The site on this YwqK family antitoxin from Hymenobacteraceae posed a mixed chemical problem. Its strands and loops set aromatic rings beside histidines and glutamates, so a binder had to cover greasy surface without leaving polar groups buried and unpaired. The binder was a nanobody, numbered here sequentially along its chain, as is the target. Every structure and outcome below was computed, and none was measured.

Target: METPYKLSFKKKRNWLWIPVLTLFLGVSSPAQAWPWQWNRFDKKEFKTGRWRTFHDADSKVLHYKGRYRHGKEVGSWKTYTADGKLYFTEKIRRRKESIKTVYYHPNGKVSHRGTAFLKDAEHGGVHFYWDGDWEYFDESGKPIGIKKFVKGEPSTKDPVPRQ

Starting nanobody: QVQLVESGGGLVQTGGSLRLSCAASGRTSSIFAIGWFRQAPGKEREFVSSIYWDGAGTFYANSVKGRFTISRDNAKNTVYLQMNSLKAEDTAVYYCAATVRRHFDPHDPNDYDYWGQGTQVTVSS

Computed backbone of the complex, before any changes:
């Protein structure tokens, strides 16, 4: 085993590693080190813990961040446009198989919001769709109306004012 | 549940242009994003570009930025890839792919759930 040469410090020791302990499980990804690190997998290779990805190949411009538990999205998620503006947010409600969703205008005001469903499909897929009433707002924050969805299909082309 | 059909491939000279189309059918309301990937003989499939289904954002590989433009025709459930200033290294089979996942890595083909059969693009000098 290769030991660190006599080097001071934290910087010189940060690449210390033990090849004999490198197991095939979990060593294929940089995200496998510690529970608080980004982009890691559990022992069964499902996504777990904090996760983020980027708009660009160089990982400089944040695309989204959130959490997984056993390969499934949980908690709060934020998704950004390439210029760094909040695009939409999600609050995952796993027991209800639903997602409270808010989309934003480029000026940061709410554009539309509603509920989506995320159901497990046969053979390992997922079934995602908007459902129910989705509220729409103009760029000044004034309500435009409601667009009703039935399993992803809108009942109208444009939002209809509430009665 | 989503079907994707690519079209618009062909033979073009270096410096020329092509426009690829990806027509989506089936449960298109479940689509979150459409991407383009390409695979040259003997190489791994690589990311080219993708777009949110609602048109709100786009993604490009560094090798195609400034030359390729992805867009969507909302009325036709069709995504386009305009390819300008084509080079010999752009020669590949181009695949359209769809993801129904809101949390996907646009560069990772494993995050795309449905795939088209591909269309050949050949760039000759």
């Amino acid at each position: 085993m290769e030991t660190p040469y006599k080097l001071s410090f934290k910087k010189k020791r940060n690449w210390l590693w033990i090849p004999v302990l490198t197991l095939f499980l979990g060593v294929s990804s940089p995200a496998q080190a510690w529970p608080w690190q980004w982009n890691r997998f559990d022992k069964k290779e499902f996504k777990t813990g904090r996760w983020r990805t980027f708009h660009d190949a160089d990982s400089k411009v944040l695309h989204y961040k959130g959490r997984y538990r056993h390969g499934k999205e949980v908690g709060s998620w934020k998704t950004y446009t390439a210029d760094g503006k909040l695009y939409f947010t999600e609050k995952i409600r796993r027991r209800k198989e639903s997602i409270k969703t808010v989309y934003y205008h480029p000026n940061g005001k709410v554009s539309h919001r509603g509920t989506a469903f995320l159901k497990d499909a046969e053979h390992g897929g997922v079934h995602f769709y908007w459902d129910g009433d989705w509220e729409y707002f103009d760029e000044s924050g004034k309500p435009i109306g409601i667009k009703k969805f039935v399993k992803g299909e809108p009942s109208t082309k444009d939002p209809v004012p509430r009665q | 549940q989503v079907q994707l059909v690519e079209s618009g491939g062909g033979l073009v000279q270096t410096g020329g242009s092509l426009r690829l189309s990806c027509a989506a059918s089936g449960r298109t309301s479940s689509i979150f994003a459409i991407g383009w990937f390409r695979q040259a003989p003997g190489k791994e499939r690589e990311f080219v570009s993708s777009i949110y289904w609602d048109g709100a954002g786009t993604f490009y590989a560094n090798s195609v930025k400034g030359r390729f433009t992805i867009s969507r025709d909302n009325a036709k459930n069709t995504v386009y890839l305009q390819m300008n200033s084509l080079k010999a290294e752009d020669t590949a089979v181009y695949y359209c792919a769809a993801t129904v996942r809101r949390h996907f890595d646009p560069h990772d083909p494993n995050d795309y759930d449905y795939w088209g059969q591909g269309t050949q693009v050949t760039v000759s000098s």

Each candidate was made from the baseline, the best design up to that point, and compared with it.

## Candidate 1

F104G removed a CDR3 ring that lay against the target's His63. Predicted affinity fell. The variant could not be placed reliably, but glycine probably both gave up that contact and loosened the loop.

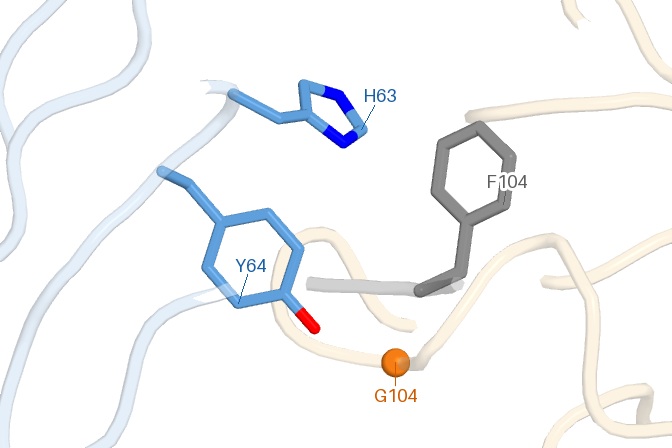
F104G beside the target's His63 and Tyr64, with the old side chain gray, the new one orange and target residues blue. The close-ups each come from a single predicted structure, whose polar contacts are dashed; only those that persist from model to model count as bonds in the text.

## Candidate 2

In S29K+V100L+R102W, the nanobody's Ser29 had hydrogen-bonded to the target's Glu153, Val100 had grazed Val126 and Phe128, and Arg102 had lain against Phe128 while salt-bridging Glu90. The candidate was predicted to bind worse, and its pose was uncertain. Losing the salt bridge was a plausible cause, though the swaps could not be separated.

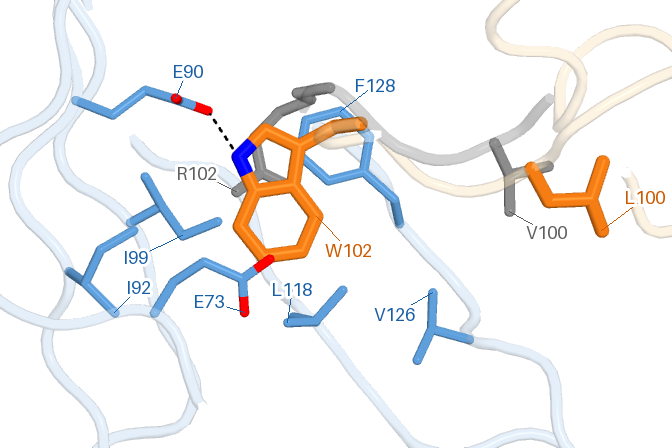
R102W and V100L near the target's Glu73, Glu90, Val126 and Phe128.

## Candidate 3

F32V shrank a CDR1 side chain that rested on the target's Phe88. Computed binding went down. No dependable pose emerged; valine was presumably too short to replace the contact between rings.

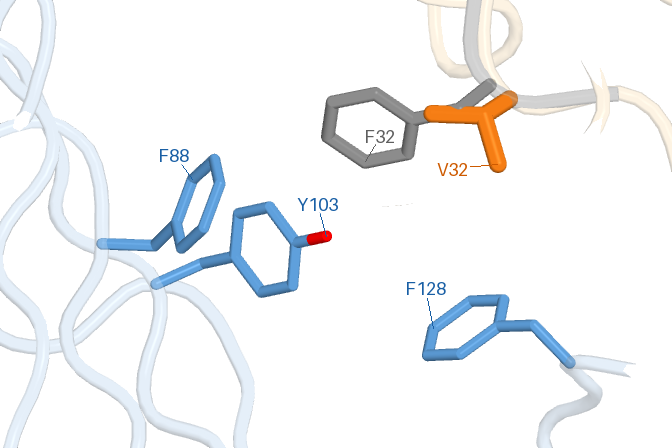
F32V with the target's Phe88, Tyr103 and Phe128.

## Candidate 4

G57S added a side chain at a CDR2 position with no consistent target contact. This one came out ahead in the prediction and became the baseline. The pose shifted, and Ser57 brushed the target's His55 and Thr81. Such light contacts hardly explained the gain, though serine may have steadied the loop.

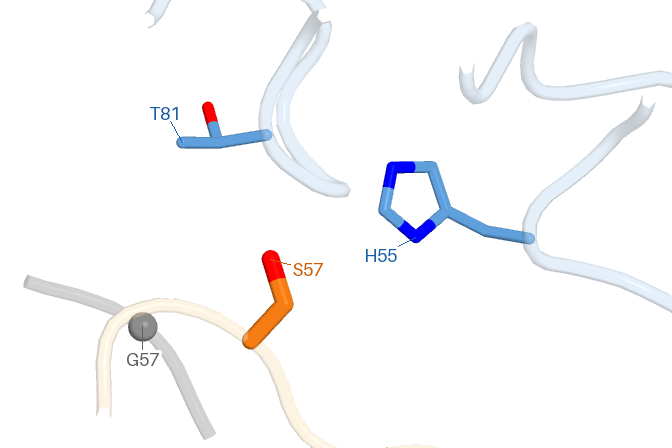
G57S near the target's His55 and Thr81.

## Candidate 5

Y52F+F59E+F104I altered three nanobody aromatics. Tyr52 had hydrogen-bonded to the target's His63 and leaned on Tyr87, Phe59 had covered His55 and His63, and Phe104 by now only skimmed His63 and Tyr64. Predicted affinity fell sharply, leaving no trustworthy pose. Every swap disturbed a partner of His63, and their combined effect may have undone that patch.

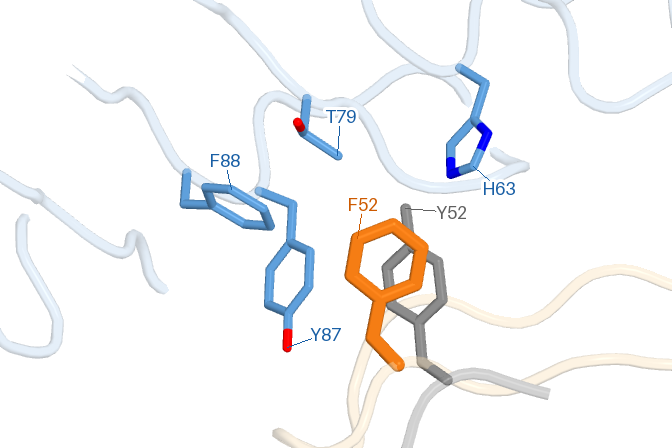
Y52F among the target's His63, Thr79, Tyr87 and Phe88.

## Candidate 6

V100T+H103Y+N110D lay wholly in CDR3. His103 had nestled against the target's Tyr64, Glu73 and Trp77, hydrogen-bonding to Glu73 and Glu90. Val100 had just reached Phe128, and Asn110 the lysine-rich N-terminal stretch. The result was a much poorer predicted binder, with an unresolved pose. I suspected position 103, since tyrosine cannot mimic histidine's two ring nitrogens, but that swap was not tested alone.

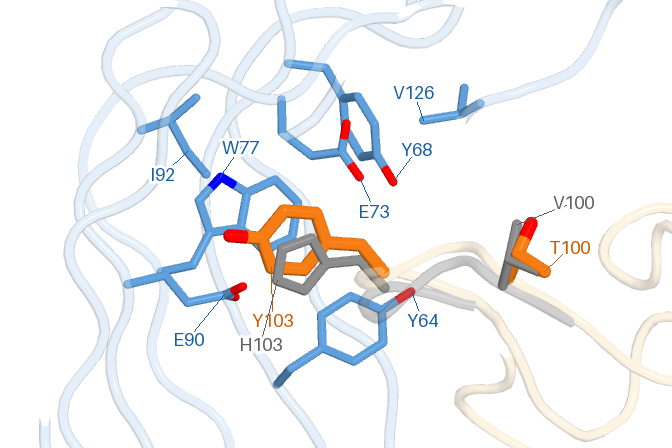
H103Y and V100T, laid onto the earlier design's pose, near the target's Tyr64, Glu73, Trp77 and Glu90.

## Candidate 7

D111W put a large ring in place of a CDR3 aspartate with no lasting target contact. The candidate came out behind in the prediction and could not be positioned with confidence. The contacts offered no explanation.

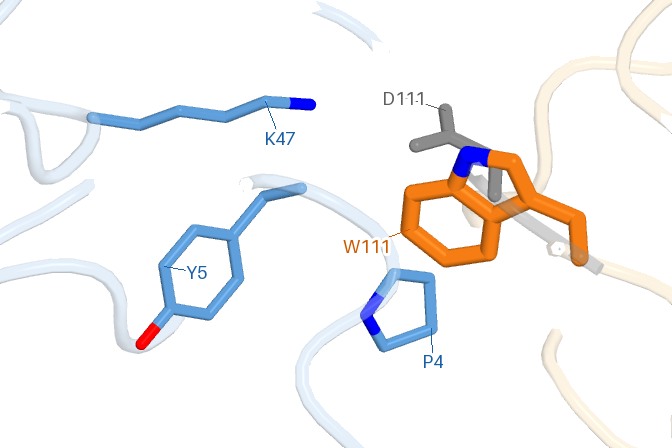
D111W with the target's Pro4, Tyr5 and Lys47.

## Candidate 8

F104N put a small amide where the nanobody's ring lightly met the target's His63 and Tyr64. Computed binding went down steeply, and no pose was convincing. The loss exceeded what those contacts suggested; taken with the glycine result, it hinted that the ring also supported the shape of CDR3.

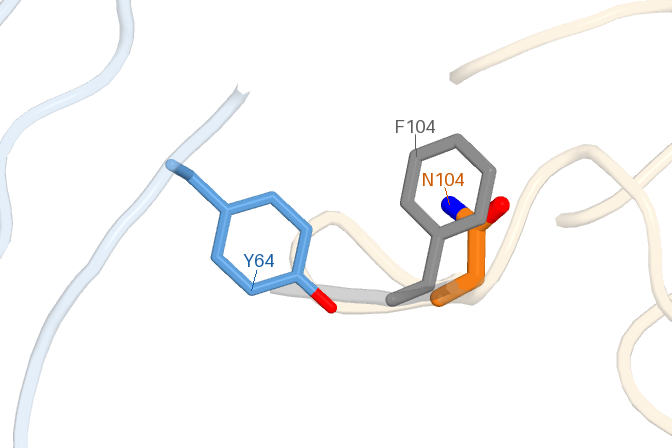
F104N beside the target's Tyr64.

## Candidate 9

Y52M+D54W+S57K reworked CDR2. Tyr52 had engaged the target's His63 and Tyr87, Asp54 had hydrogen-bonded to Tyr87, and Ser57 had brushed His55 and Thr81. This was a poorer predicted binder, without a settled pose. Lost hydrogen bonds or added bulk could have been responsible.

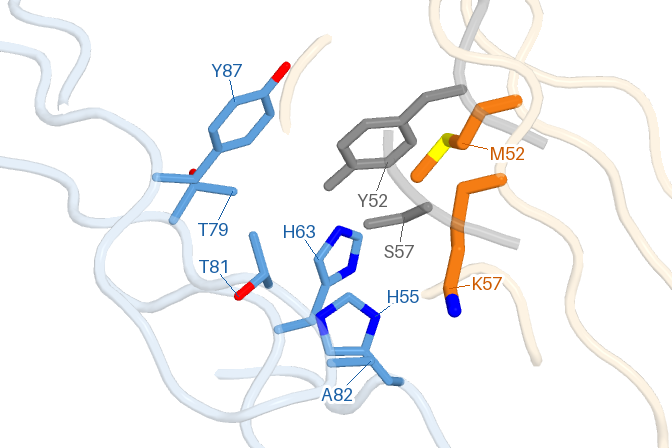
Y52M and S57K near the target's His55, His63, Thr81 and Tyr87.

## Candidate 10

F32I+Y52H+R102N touched all three CDRs. Phe32 had met the target's Phe88, Tyr52 its His63 and Tyr87, and Arg102 its Glu90 and Phe128. The variant was predicted to bind far worse, and its placement was unreliable. Shortening several contact residues together probably cost too much, though no single swap could be blamed.

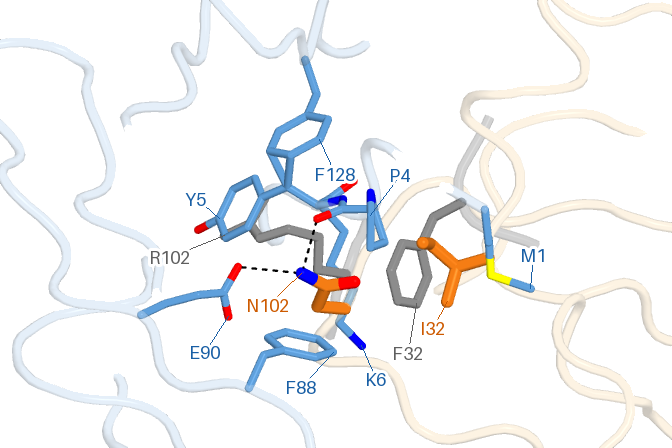
R102N and F32I with the target's Phe88, Glu90 and Phe128.

## Candidate 11

P106Y replaced a CDR3 proline that sat against the target's His63. Predicted affinity rose, and the swap joined the baseline. In a shifted pose, Tyr106 covered both His55 and His63 and hydrogen-bonded to the side chain and backbone of His55. The nanobody's His107 also reached His55, bonding to its backbone, while Phe59 left His63 and gained Ala82. A ring able to span both histidines seemed the likely advantage.

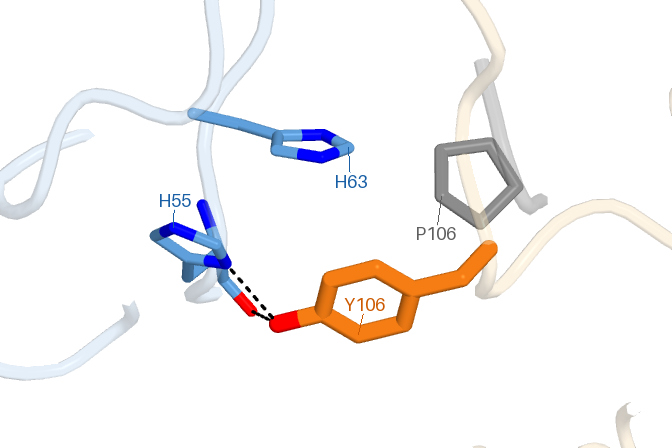
P106Y with the target's His55 and His63.

## Candidate 12

Y52W enlarged the CDR2 residue that hydrogen-bonded to the target's His63 and leaned on Tyr87. Computed binding went down. Trp52 touched His63, Thr79 and Tyr87, and the nanobody's Trp53 reached the target's Trp130. However, the bond to His63 was gone, as was that from Tyr106 to the His55 backbone. Extra surface apparently did not repay the lost polar contacts.

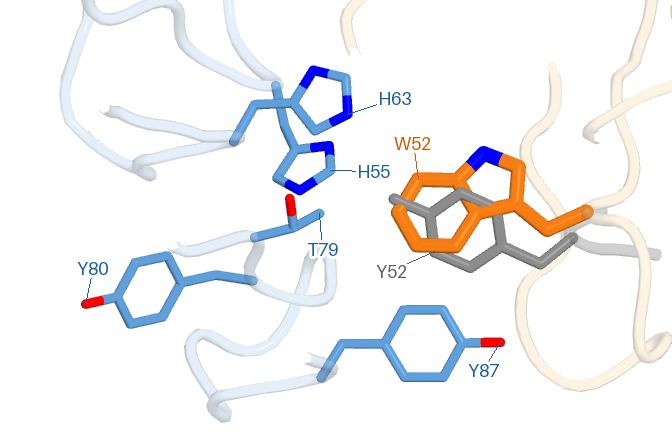
Y52W near the target's His55, His63, Thr79 and Tyr87.

## Candidate 13

F104V+D105S+Y106W changed consecutive CDR3 residues. Phe104 had made a backbone hydrogen bond with the target's His63, Asp105 a salt bridge with Arg13, and Tyr106 its contacts with His55 and His63. The candidate came out far behind in the prediction, with no credible pose. That fitted the earlier losses at position 104, but the missing charge or bulkier ring could also have mattered.

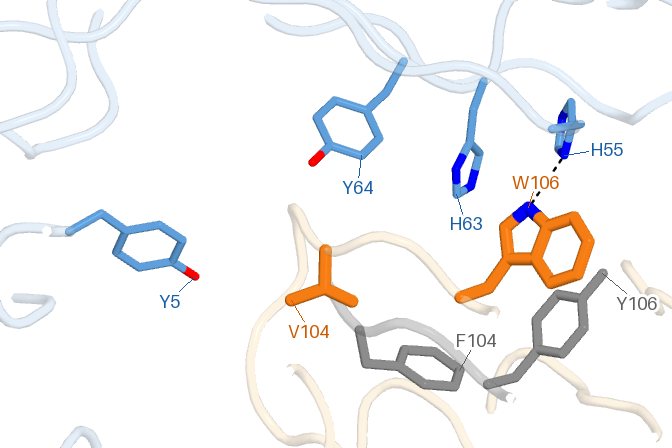
Y106W and F104V near the target's His55, His63 and Tyr64.

## Candidate 14

In S29N+F59L+Y106F, the nanobody's Ser29 had bonded to the target's Glu153, Phe59 had touched His55 and Ala82, and Tyr106 had covered His55 and His63 while bonding to His55. Predicted affinity rose substantially, and all three swaps entered the baseline.

Asn29 kept Glu153 and added a hydrogen bond to the Gly152 backbone. Leu59 retained His55, and Phe106 covered both histidines with no hydroxyl. As the pose shifted, Ser57 settled against Thr81 and bonded to the Ala82 backbone, and Phe104 closed onto His63. The smaller leucine may have let CDR2 seat more closely, but credit belonged to the set.

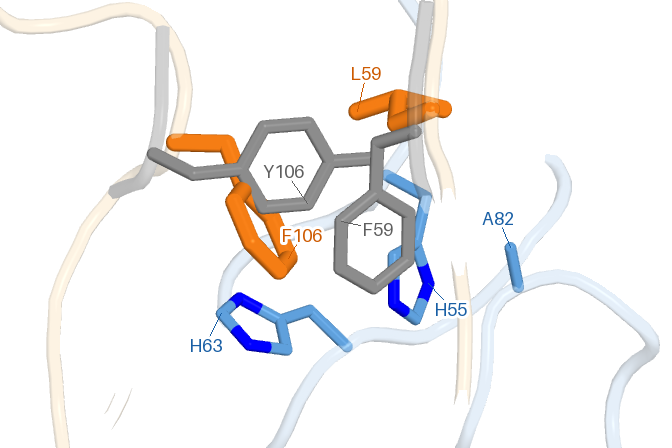
Y106F and F59L with the target's His55, His63 and Ala82.

## Candidate 15

Y52W was tried on the new baseline, where Tyr52 still bonded to the target's His63 and rested on Tyr87. It was predicted to bind much worse. The pose moved, and Trp52 lay against Thr79, Thr81 and Tyr87, losing His63 altogether. The indole evidently could not stand in for tyrosine's hydroxyl and shape.

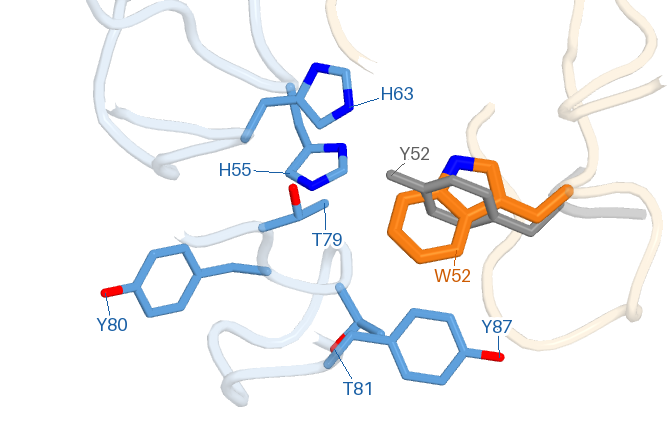
Y52W near the target's His63, Thr79, Thr81 and Tyr87.

## What the target wants

The best design was candidate 14, carrying S29N+G57S+F59L+P106F relative to the start. It was a far better predicted binder, although its modelled interface was only moderately certain.

Final nanobody: QVQLVESGGGLVQTGGSLRLSCAASGRTNSIFAIGWFRQAPGKEREFVSSIYWDGASTLYANSVKGRFTISRDNAKNTVYLQMNSLKAEDTAVYYCAATVRRHFDFHDPNDYDYWGQGTQVTVSS

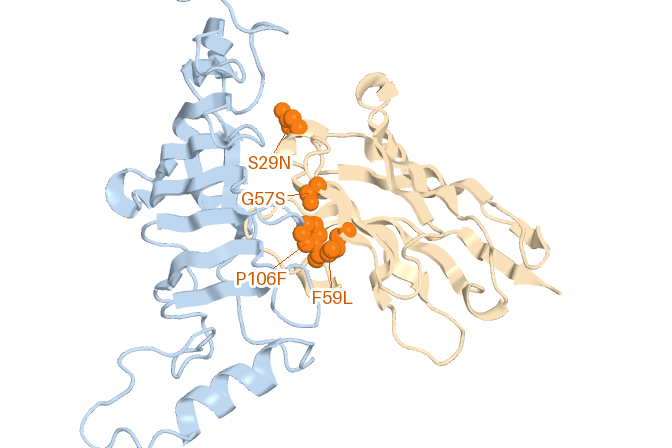
The final complex, with the target pale blue, the nanobody pale orange and side chains that differ from the start as orange spheres.

The predictions favored rings around the target's His55 and His63: Phe104, Phe106 and Tyr52, with Leu59 alongside and His107 bonding to the His55 backbone. The nanobody's Phe32 suited Phe88, while Tyr52, Asp54 and Ala56 enclosed Tyr87. The target's Glu73 and Glu90 were met by Arg102 and His103, which argued for positive charge and hydrogen-bond donors there, though neither residue was swapped alone. Small polar side chains, Asn29 and Ser57, reached target backbone at Gly152 and Ala82.

The predictions disfavored shrinking Phe32 or Phe104, placing tryptophan at 52 or 111, and changing several established contact residues in ways that stripped their charge or hydrogen bonds around the glutamates or Tyr87.